Scientist: How does an antibody grip a surface where greasy and aromatic side chains sit among positive charges? That is the problem at this site on an HTH MarR-type domain-containing protein from Sphingomonadales.

Target: MMIDIEIREILEADIAFHSKFGMNFIRPEAKIMFLLKQNGPLSIKETMSFLDLSYRGFYILMRRMIEKGHVYVKADDSDGRVKRLVLAESIMDCS

Starting antibody Fv: VH: EVQLVESGGGLVQPGGSLRLSCAASGFTFDDYLMHWVRQAPGKGLEWVASIFPGDGGTSYADSVKGRFTISADTSKNTAYLQMNSLRAEDTAVYYCARAIDIISPAGLDYWGQGTLVTVSS VL: DIQMTQSPSSLSASVGDRVTITCRASQSIRDLLAWYQQKPGKAPKLLIYSATSLQSGVPSRFSGSRSGTDFTLTISSLQPEDFATYYCQQFNYDDPIISTFGQGTKVEIK

Co-folded model of the target and the binder:
């Protein structure tokens, strides 16, 4: 998909923007979608680590995204005790 | 298997201090909210304090603010409750417990067996 | 703080009875409510999470329901091992680190 090819560049640009201006231009919701598209399912801790959000900020964001059907939580196939955040099929197929 | 083991309870005089520990195993400690819940003899459950070990974010019940401090050491998979300026009404069994899920946290699915704190002169 | 009103404070029932216990939240908590069973000398045991979801290993005679800010735990056919004290716990939707328990409901043998 065309969006897969460009995701790395968008994320790298946001890092450079943050380094120079002390702020991000990608909204956290979009960043999560890009990370999940690029990396596949991520653990909740992995997802949080990319966002520089407090737990409270991350929780509110996740509840909104789940309620809108953008992402969902799935038990890990190899270890059912591990929960992973997964990009919804409808979002993955936007091309 | 998930396990939570509390320790550090005992007899202490009013105004004294005590530190409780909750050693966790069988899960990724940094990924779960941890709670302290107490129960005075013959009374109901009272939430005391909570922490997310991943970022150190905390919250406290009004009855303990300024006196109790919850903390976590992620390298030891252990949560702590530092209790200062203890009062007789702090006498209770103290449980540690884990939230079932950090994004749908409405349930504490694993509990320790509790540690008794008695505040008495 | 969100206050929880749990009722009744106690009830007497016979084996086989249908039992209902209610918690009312002072403001909206969406589905952020749990139900626990506690027997003397033991830690609480989670029965229902997220208002309506049955915890793994809990018998299907236990169920939870929600209507607005009113939450109900139902035991469809009371068993001898169900004589215990039951608690609800709410979690604040805007800050789920904050929670409050109901006062408890003691279910006794009639």

Colleague: Numbering is sequential along each chain, with H: for heavy, L: for light and no prefix for the target. All structures and binding changes here come from a prediction model's view of each variant, not from measurement.

Scientist: Take glycine in place of H:Tyr32, valine for H:Phe52, methionine for L:Asp94 and glutamine for L:Asp95. What happens?

Colleague: The predicted effect is strongly negative, with no reliable pose. In the parent sequence, H:Phe52 rests against helical Met48 and Tyr55, and L:Asp95 forms a salt bridge with Arg56. Losing that ring and that charge may be responsible.

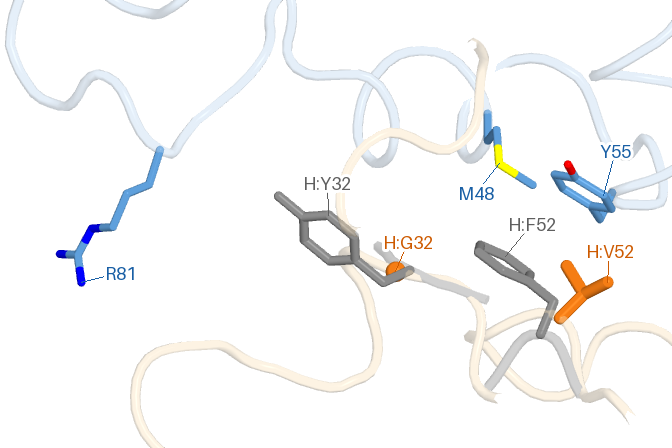
Valine at H:52 and glycine at H:32 are overlaid on the earlier pose near Met48, Tyr55 and Arg81, with old side chains gray, new ones orange and target residues blue. Dashes in these pictures mark polar contacts in a single prediction; the discussion ignores those that don't recur across predictions.

Scientist: What about phenylalanine in place of both H:Leu33 and L:Ile97, threonine for H:Ser104 and glycine for L:Arg30?

Colleague: This mutant is predicted to be roughly neutral, so the parent sequence stays. H:Phe33 still meets Tyr55, while L:Phe97 keeps Arg56 but loses Tyr55. The salt bridge from L:Arg30 to Glu67 disappears, and H:Ser59 gains a hydrogen bond to Arg56, perhaps compensating.

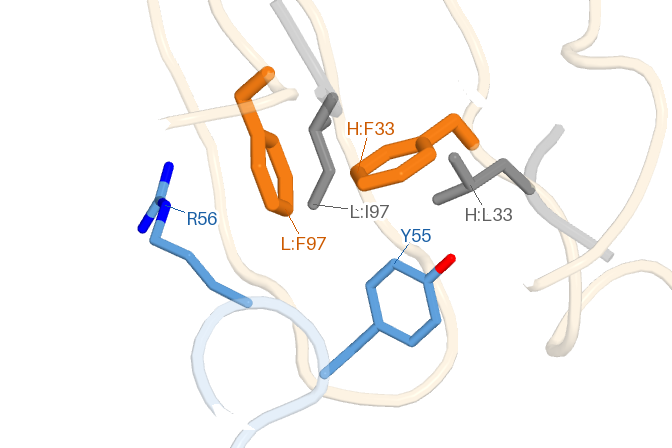
Phenylalanines at L:97 and H:33 appear with Tyr55 and Arg56.

Scientist: And tyrosine in place of both H:Ser104 and L:Ile97?

Colleague: That comes out ahead in the prediction and becomes the parent sequence. The serine, in the third heavy-chain loop, has no lasting contact, whereas H:Tyr104 reaches Arg63. L:Tyr97 keeps the isoleucine's partners, Tyr55 and Arg56. Aromatic faces suit arginine's flat charged group, which could help at either position.

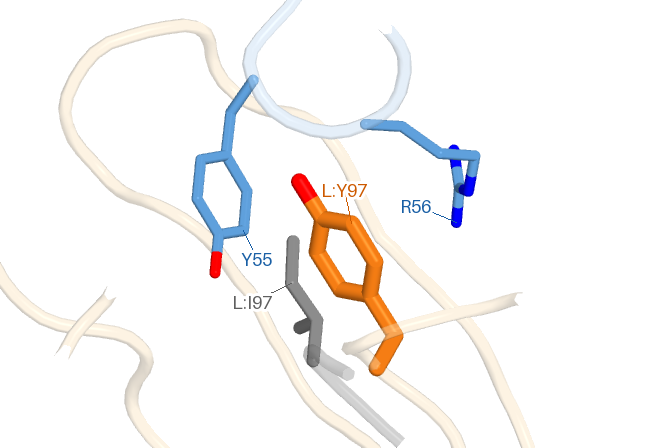
Tyrosine at L:97 is shown with Tyr55 and Arg56.

Scientist: How about glutamine in place of H:Ser59 and L:Asp31, with tryptophan for H:Asp101?

Colleague: The model makes this mutant less likely to bind. H:Trp101 leans on Lys83, in a target strand, but gives up the aspartate's salt bridge to it. H:Gln59 still only grazes Arg56, and L:Gln31 loses a faint contact with Arg63. A new salt bridge from L:Asp94 to Arg63 apparently cannot compensate.

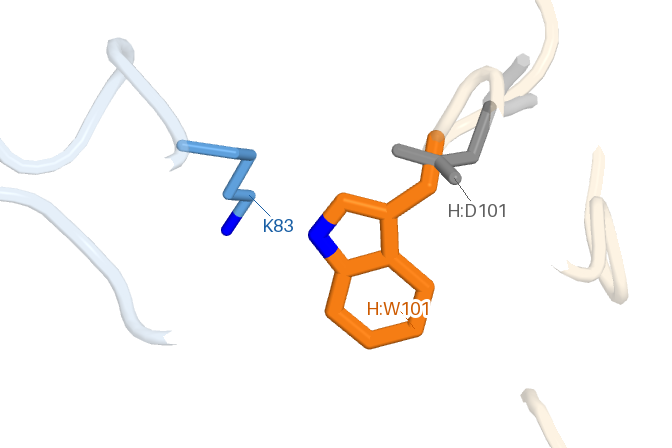
Tryptophan at H:101 is shown with Lys83.

Scientist: Suppose we put tyrosine in place of L:Asp31, proline for L:Asn92 and lysine for L:Asp94?

Colleague: Those swaps are predicted to be deleterious. All three positions are marginal before and after, so contacts explain little. Removing two acids and adding a lysine may be unfavorable near so many basic residues.

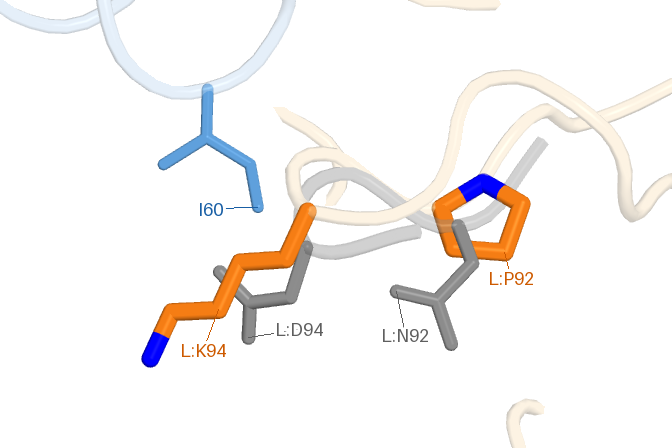
Lysine at L:94 and proline at L:92 appear with Ile60.

Scientist: What of proline in place of H:Leu33, lysine for H:Asp55, aspartate for H:Tyr104 and glycine for L:Leu32?

Colleague: It falls far behind in the prediction, and no dependable pose emerges. The swaps disturb both H:Leu33's packing against Tyr55 and H:Asp55's hydrogen bond to that residue's backbone. They also remove the ring lying on Arg63, so the cause could be shared.

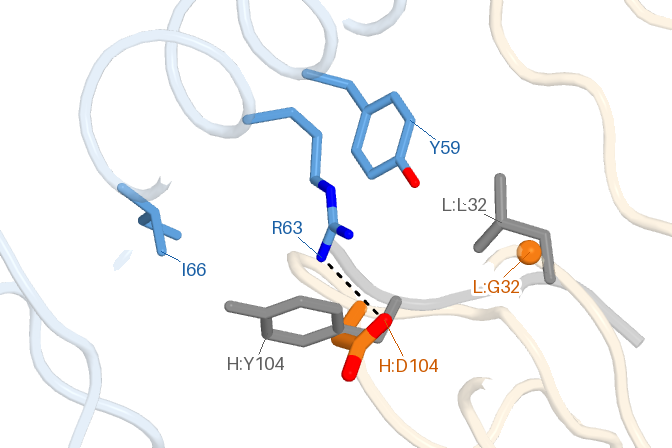
Aspartate at H:104 and glycine at L:32 appear with Tyr59, Arg63 and Ile66.

Scientist: Then tryptophan in place of H:Tyr104, leucine for H:Pro105, phenylalanine for L:Pro96 and isoleucine for L:Tyr97?

Colleague: The mutant is much less likely to bind, by the model, which cannot place it confidently. Both prolines lie against Tyr59, and L:Pro96 also meets Tyr55. Proline restrains a loop and fits well against aromatic rings, so replacing both may spoil the fit.

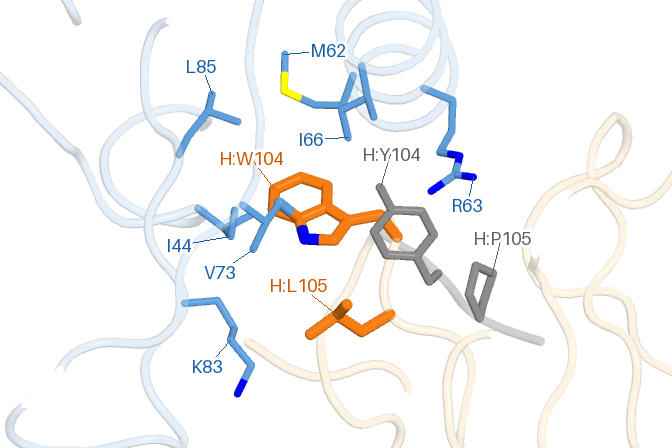
Tryptophan at H:104 and leucine at H:105 appear with target residues including Met62, Arg63 and Lys83.

Scientist: How does lysine in place of H:Ile102 fare, with arginine for H:Tyr104, asparagine for L:Asp95 and phenylalanine for L:Tyr97?

Colleague: It is predicted to be severely deleterious, leaving the pose uncertain. H:Ile102 normally nestles against Ile44 and Tyr55, an awkward place for a charge. Arginine at H:104 could repel Arg63, and asparagine cannot keep the salt bridge to Arg56.

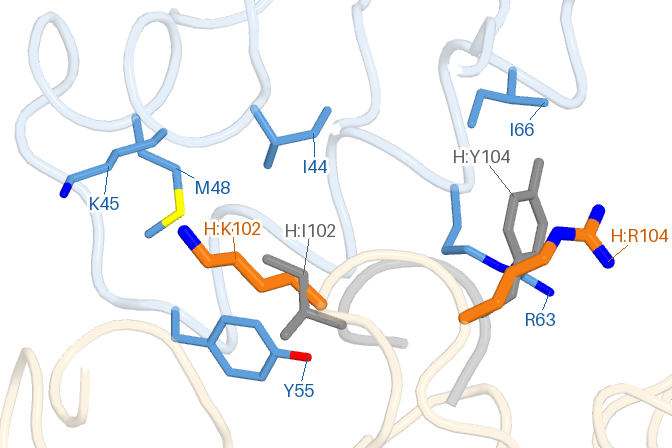
Lysine at H:102 and arginine at H:104 appear with target residues including Ile44, Tyr55 and Arg63.

Scientist: And phenylalanine in place of H:Leu33, leucine for H:Ile102 and serine for L:Asp95?

Colleague: The predicted effect is sharply negative, again without a trustworthy pose. H:Phe33 is tolerated in an earlier mutant, so suspicion falls on reshaping H:102 against Ile44 and Tyr55, or on losing the acid beside Arg56.

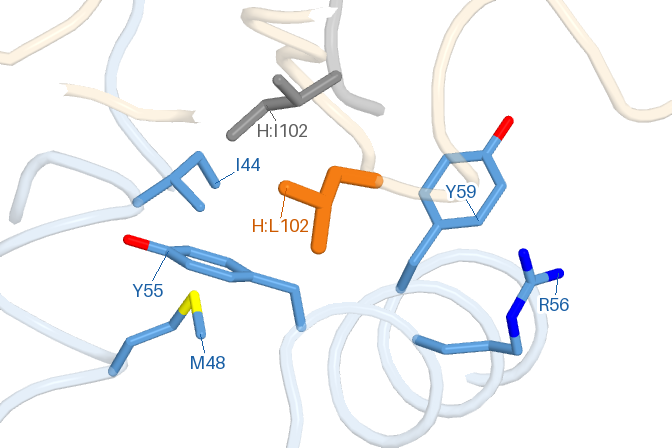
Leucine at H:102 appears with target residues including Ile44, Met48 and Tyr55.

Scientist: What about alanine in place of H:Asp101, serine for L:Arg30 and isoleucine for L:Tyr93?

Colleague: The combination is predicted to be beneficial, and all three swaps enter the parent sequence. Salt bridges to Lys83 and Glu67 go, as does L:Tyr93's hydrogen bond to Glu67, but so does the likely repulsion between L:Arg30 and Arg63. L:Ile93 retains contact with Arg63, and its backbone hydrogen-bonds to Tyr59. Meanwhile H:Ile102 leaves Ile44 and H:Ile100 reaches Arg81 in a target loop, suggesting a resettled heavy-chain loop.

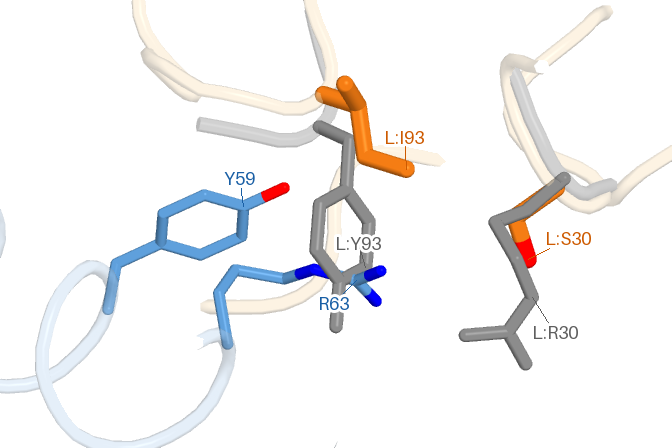
Isoleucine at L:93 and serine at L:30 appear with Tyr59 and Arg63, the old binder overlaid on the new pose.

Scientist: Next, glycine in place of H:Ala99, aspartate for H:Ala101 and tryptophan for H:Ala106?

Colleague: This one comes out behind in the prediction. H:Trp106 gains contact with Tyr59, but the pose shifts and H:Asp101 only brushes Lys83. H:Ile100 loses Arg81 and H:Ser59 loses its hydrogen bond to Arg56, which may outweigh the gains.

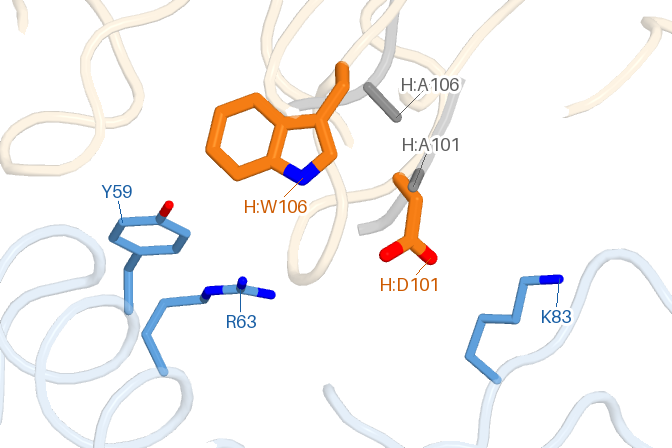
Aspartate at H:101 and tryptophan at H:106 appear with Tyr59, Arg63 and Lys83, the old binder overlaid on the new pose.

Scientist: Consider aspartate in place of H:Thr58, isoleucine for H:Tyr104, tryptophan for L:Tyr49 and phenylalanine for L:Tyr97.

Colleague: Binding is less likely, by the model. H:Tyr104 now spans Ile44, Val73 and Lys83, and isoleucine keeps only Lys83. In the framework, L:Trp49 loses the tyrosine's contacts with Gly80 and Arg81. The other two swaps preserve their contacts, so reduced packing is a plausible cause.

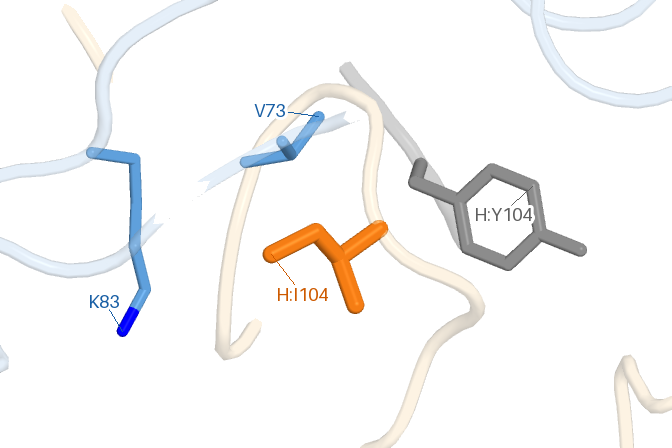
Isoleucine at H:104 appears with Val73 and Lys83, the old binder overlaid on the new pose.

Scientist: And tyrosine in place of H:Phe52, aspartate for H:Gly57, phenylalanine for H:Ile103 and serine for L:Tyr97?

Colleague: The predicted effect is negative, despite several new contacts. H:Tyr52 adds Met48, H:Asp57 forms a salt bridge with Arg56, and H:Phe103 extends to Tyr59 and Met62. However, L:Ser97 loses Arg56 and H:Pro105 leaves Tyr59. Those losses may matter more, though the contacts do not settle it.

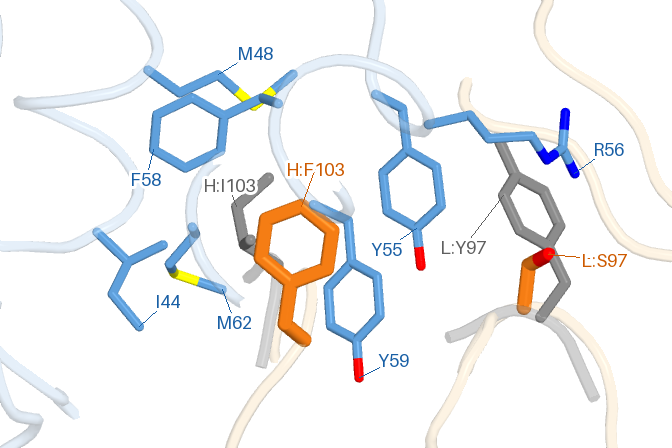
Phenylalanine at H:103 and serine at L:97 appear with target residues including Tyr55, Arg56, Tyr59 and Met62.

Scientist: What happens with serine in place of both H:Ile100 and L:Asn92, isoleucine for L:Tyr49 and threonine for L:Ile93?

Colleague: The predicted effect is positive, making this the parent sequence. H:Ser100 and L:Ile49 give up packing on Arg81, and L:Thr93 only skims Tyr59 and Arg63. Yet L:Ser92 takes over the backbone hydrogen bond to Tyr59, H:Ala101 settles against Lys83, and H:Ile102 bonds backbone to backbone with Arg81. Smaller side chains may let the main chains approach.

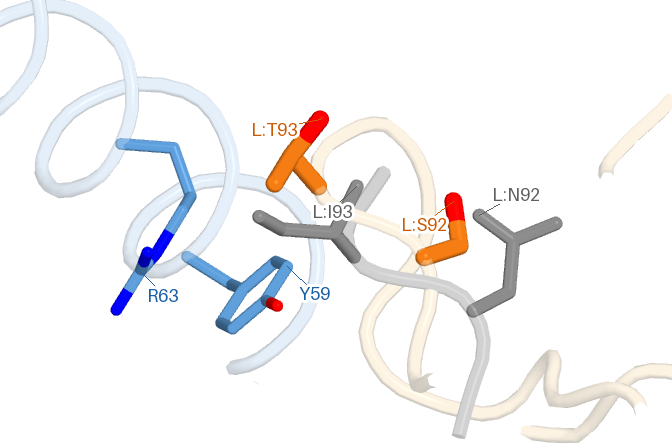
Threonine at L:93 and serine at L:92 appear with Tyr59 and Arg63.

Scientist: How about aspartate in place of H:Ala101, asparagine for L:Asp31 and alanine for L:Leu32?

Colleague: That mutant comes out far behind in the prediction. H:Asp101 forms a salt bridge with Lys83, but the pose moves and the backbone bond to Arg81 breaks. L:Ala32 also loses the leucine's packing on Arg63. The charge pair seemingly cannot repay those losses.

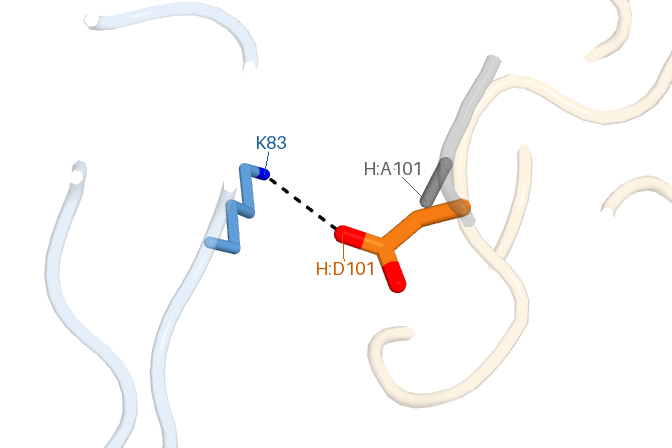
Aspartate at H:101 appears with Lys83, the old binder overlaid on the new pose.

Scientist: Which design is best overall?

Colleague: The one carrying H:Ser100, H:Ala101, H:Tyr104, L:Ser30, L:Ile49, L:Ser92, L:Thr93 and L:Tyr97. It is predicted to be far more likely to bind than the start, with a confident interface.

Final antibody Fv: VH: EVQLVESGGGLVQPGGSLRLSCAASGFTFDDYLMHWVRQAPGKGLEWVASIFPGDGGTSYADSVKGRFTISADTSKNTAYLQMNSLRAEDTAVYYCARASAIIYPAGLDYWGQGTLVTVSS VL: DIQMTQSPSSLSASVGDRVTITCRASQSISDLLAWYQQKPGKAPKLLIISATSLQSGVPSRFSGSRSGTDFTLTISSLQPEDFATYYCQQFSTDDPYISTFGQGTKVEIK

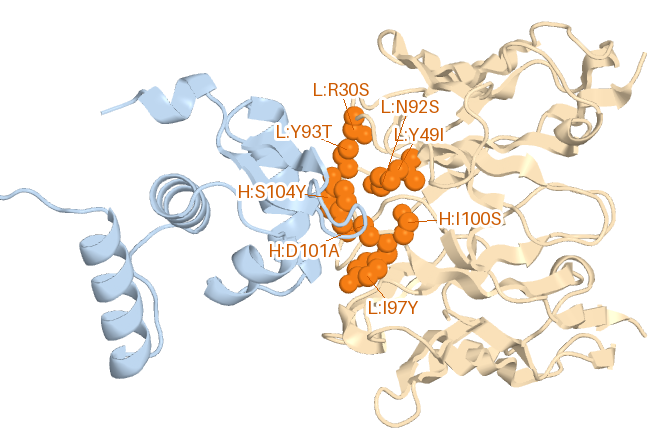
The whole final complex shows the target in pale blue, the binder in pale orange and side chains that differ from the start as orange spheres.

Scientist: So what does this target want?

Colleague: The predictions favor nonpolar and aromatic cover for Tyr55 from H:Leu33, H:Phe52, H:Ile103 and L:Tyr97, with prolines at H:105 and L:96 against Tyr59. They favor an acid at L:95 for Arg56, leucine at L:32 against Arg63, and tyrosine at H:104, packing on Met62, Val73 and Lys83 while hydrogen-bonding to Arg63. Small residues at H:100 and H:101 accompany H:Ile102's backbone bond to Arg81.

They disfavor adding positive charge near this basic surface, removing the prolines or L:Asp95, and restoring aspartate at H:101 for the sake of a salt bridge. Since every mutant combines swaps, each preference remains an inference.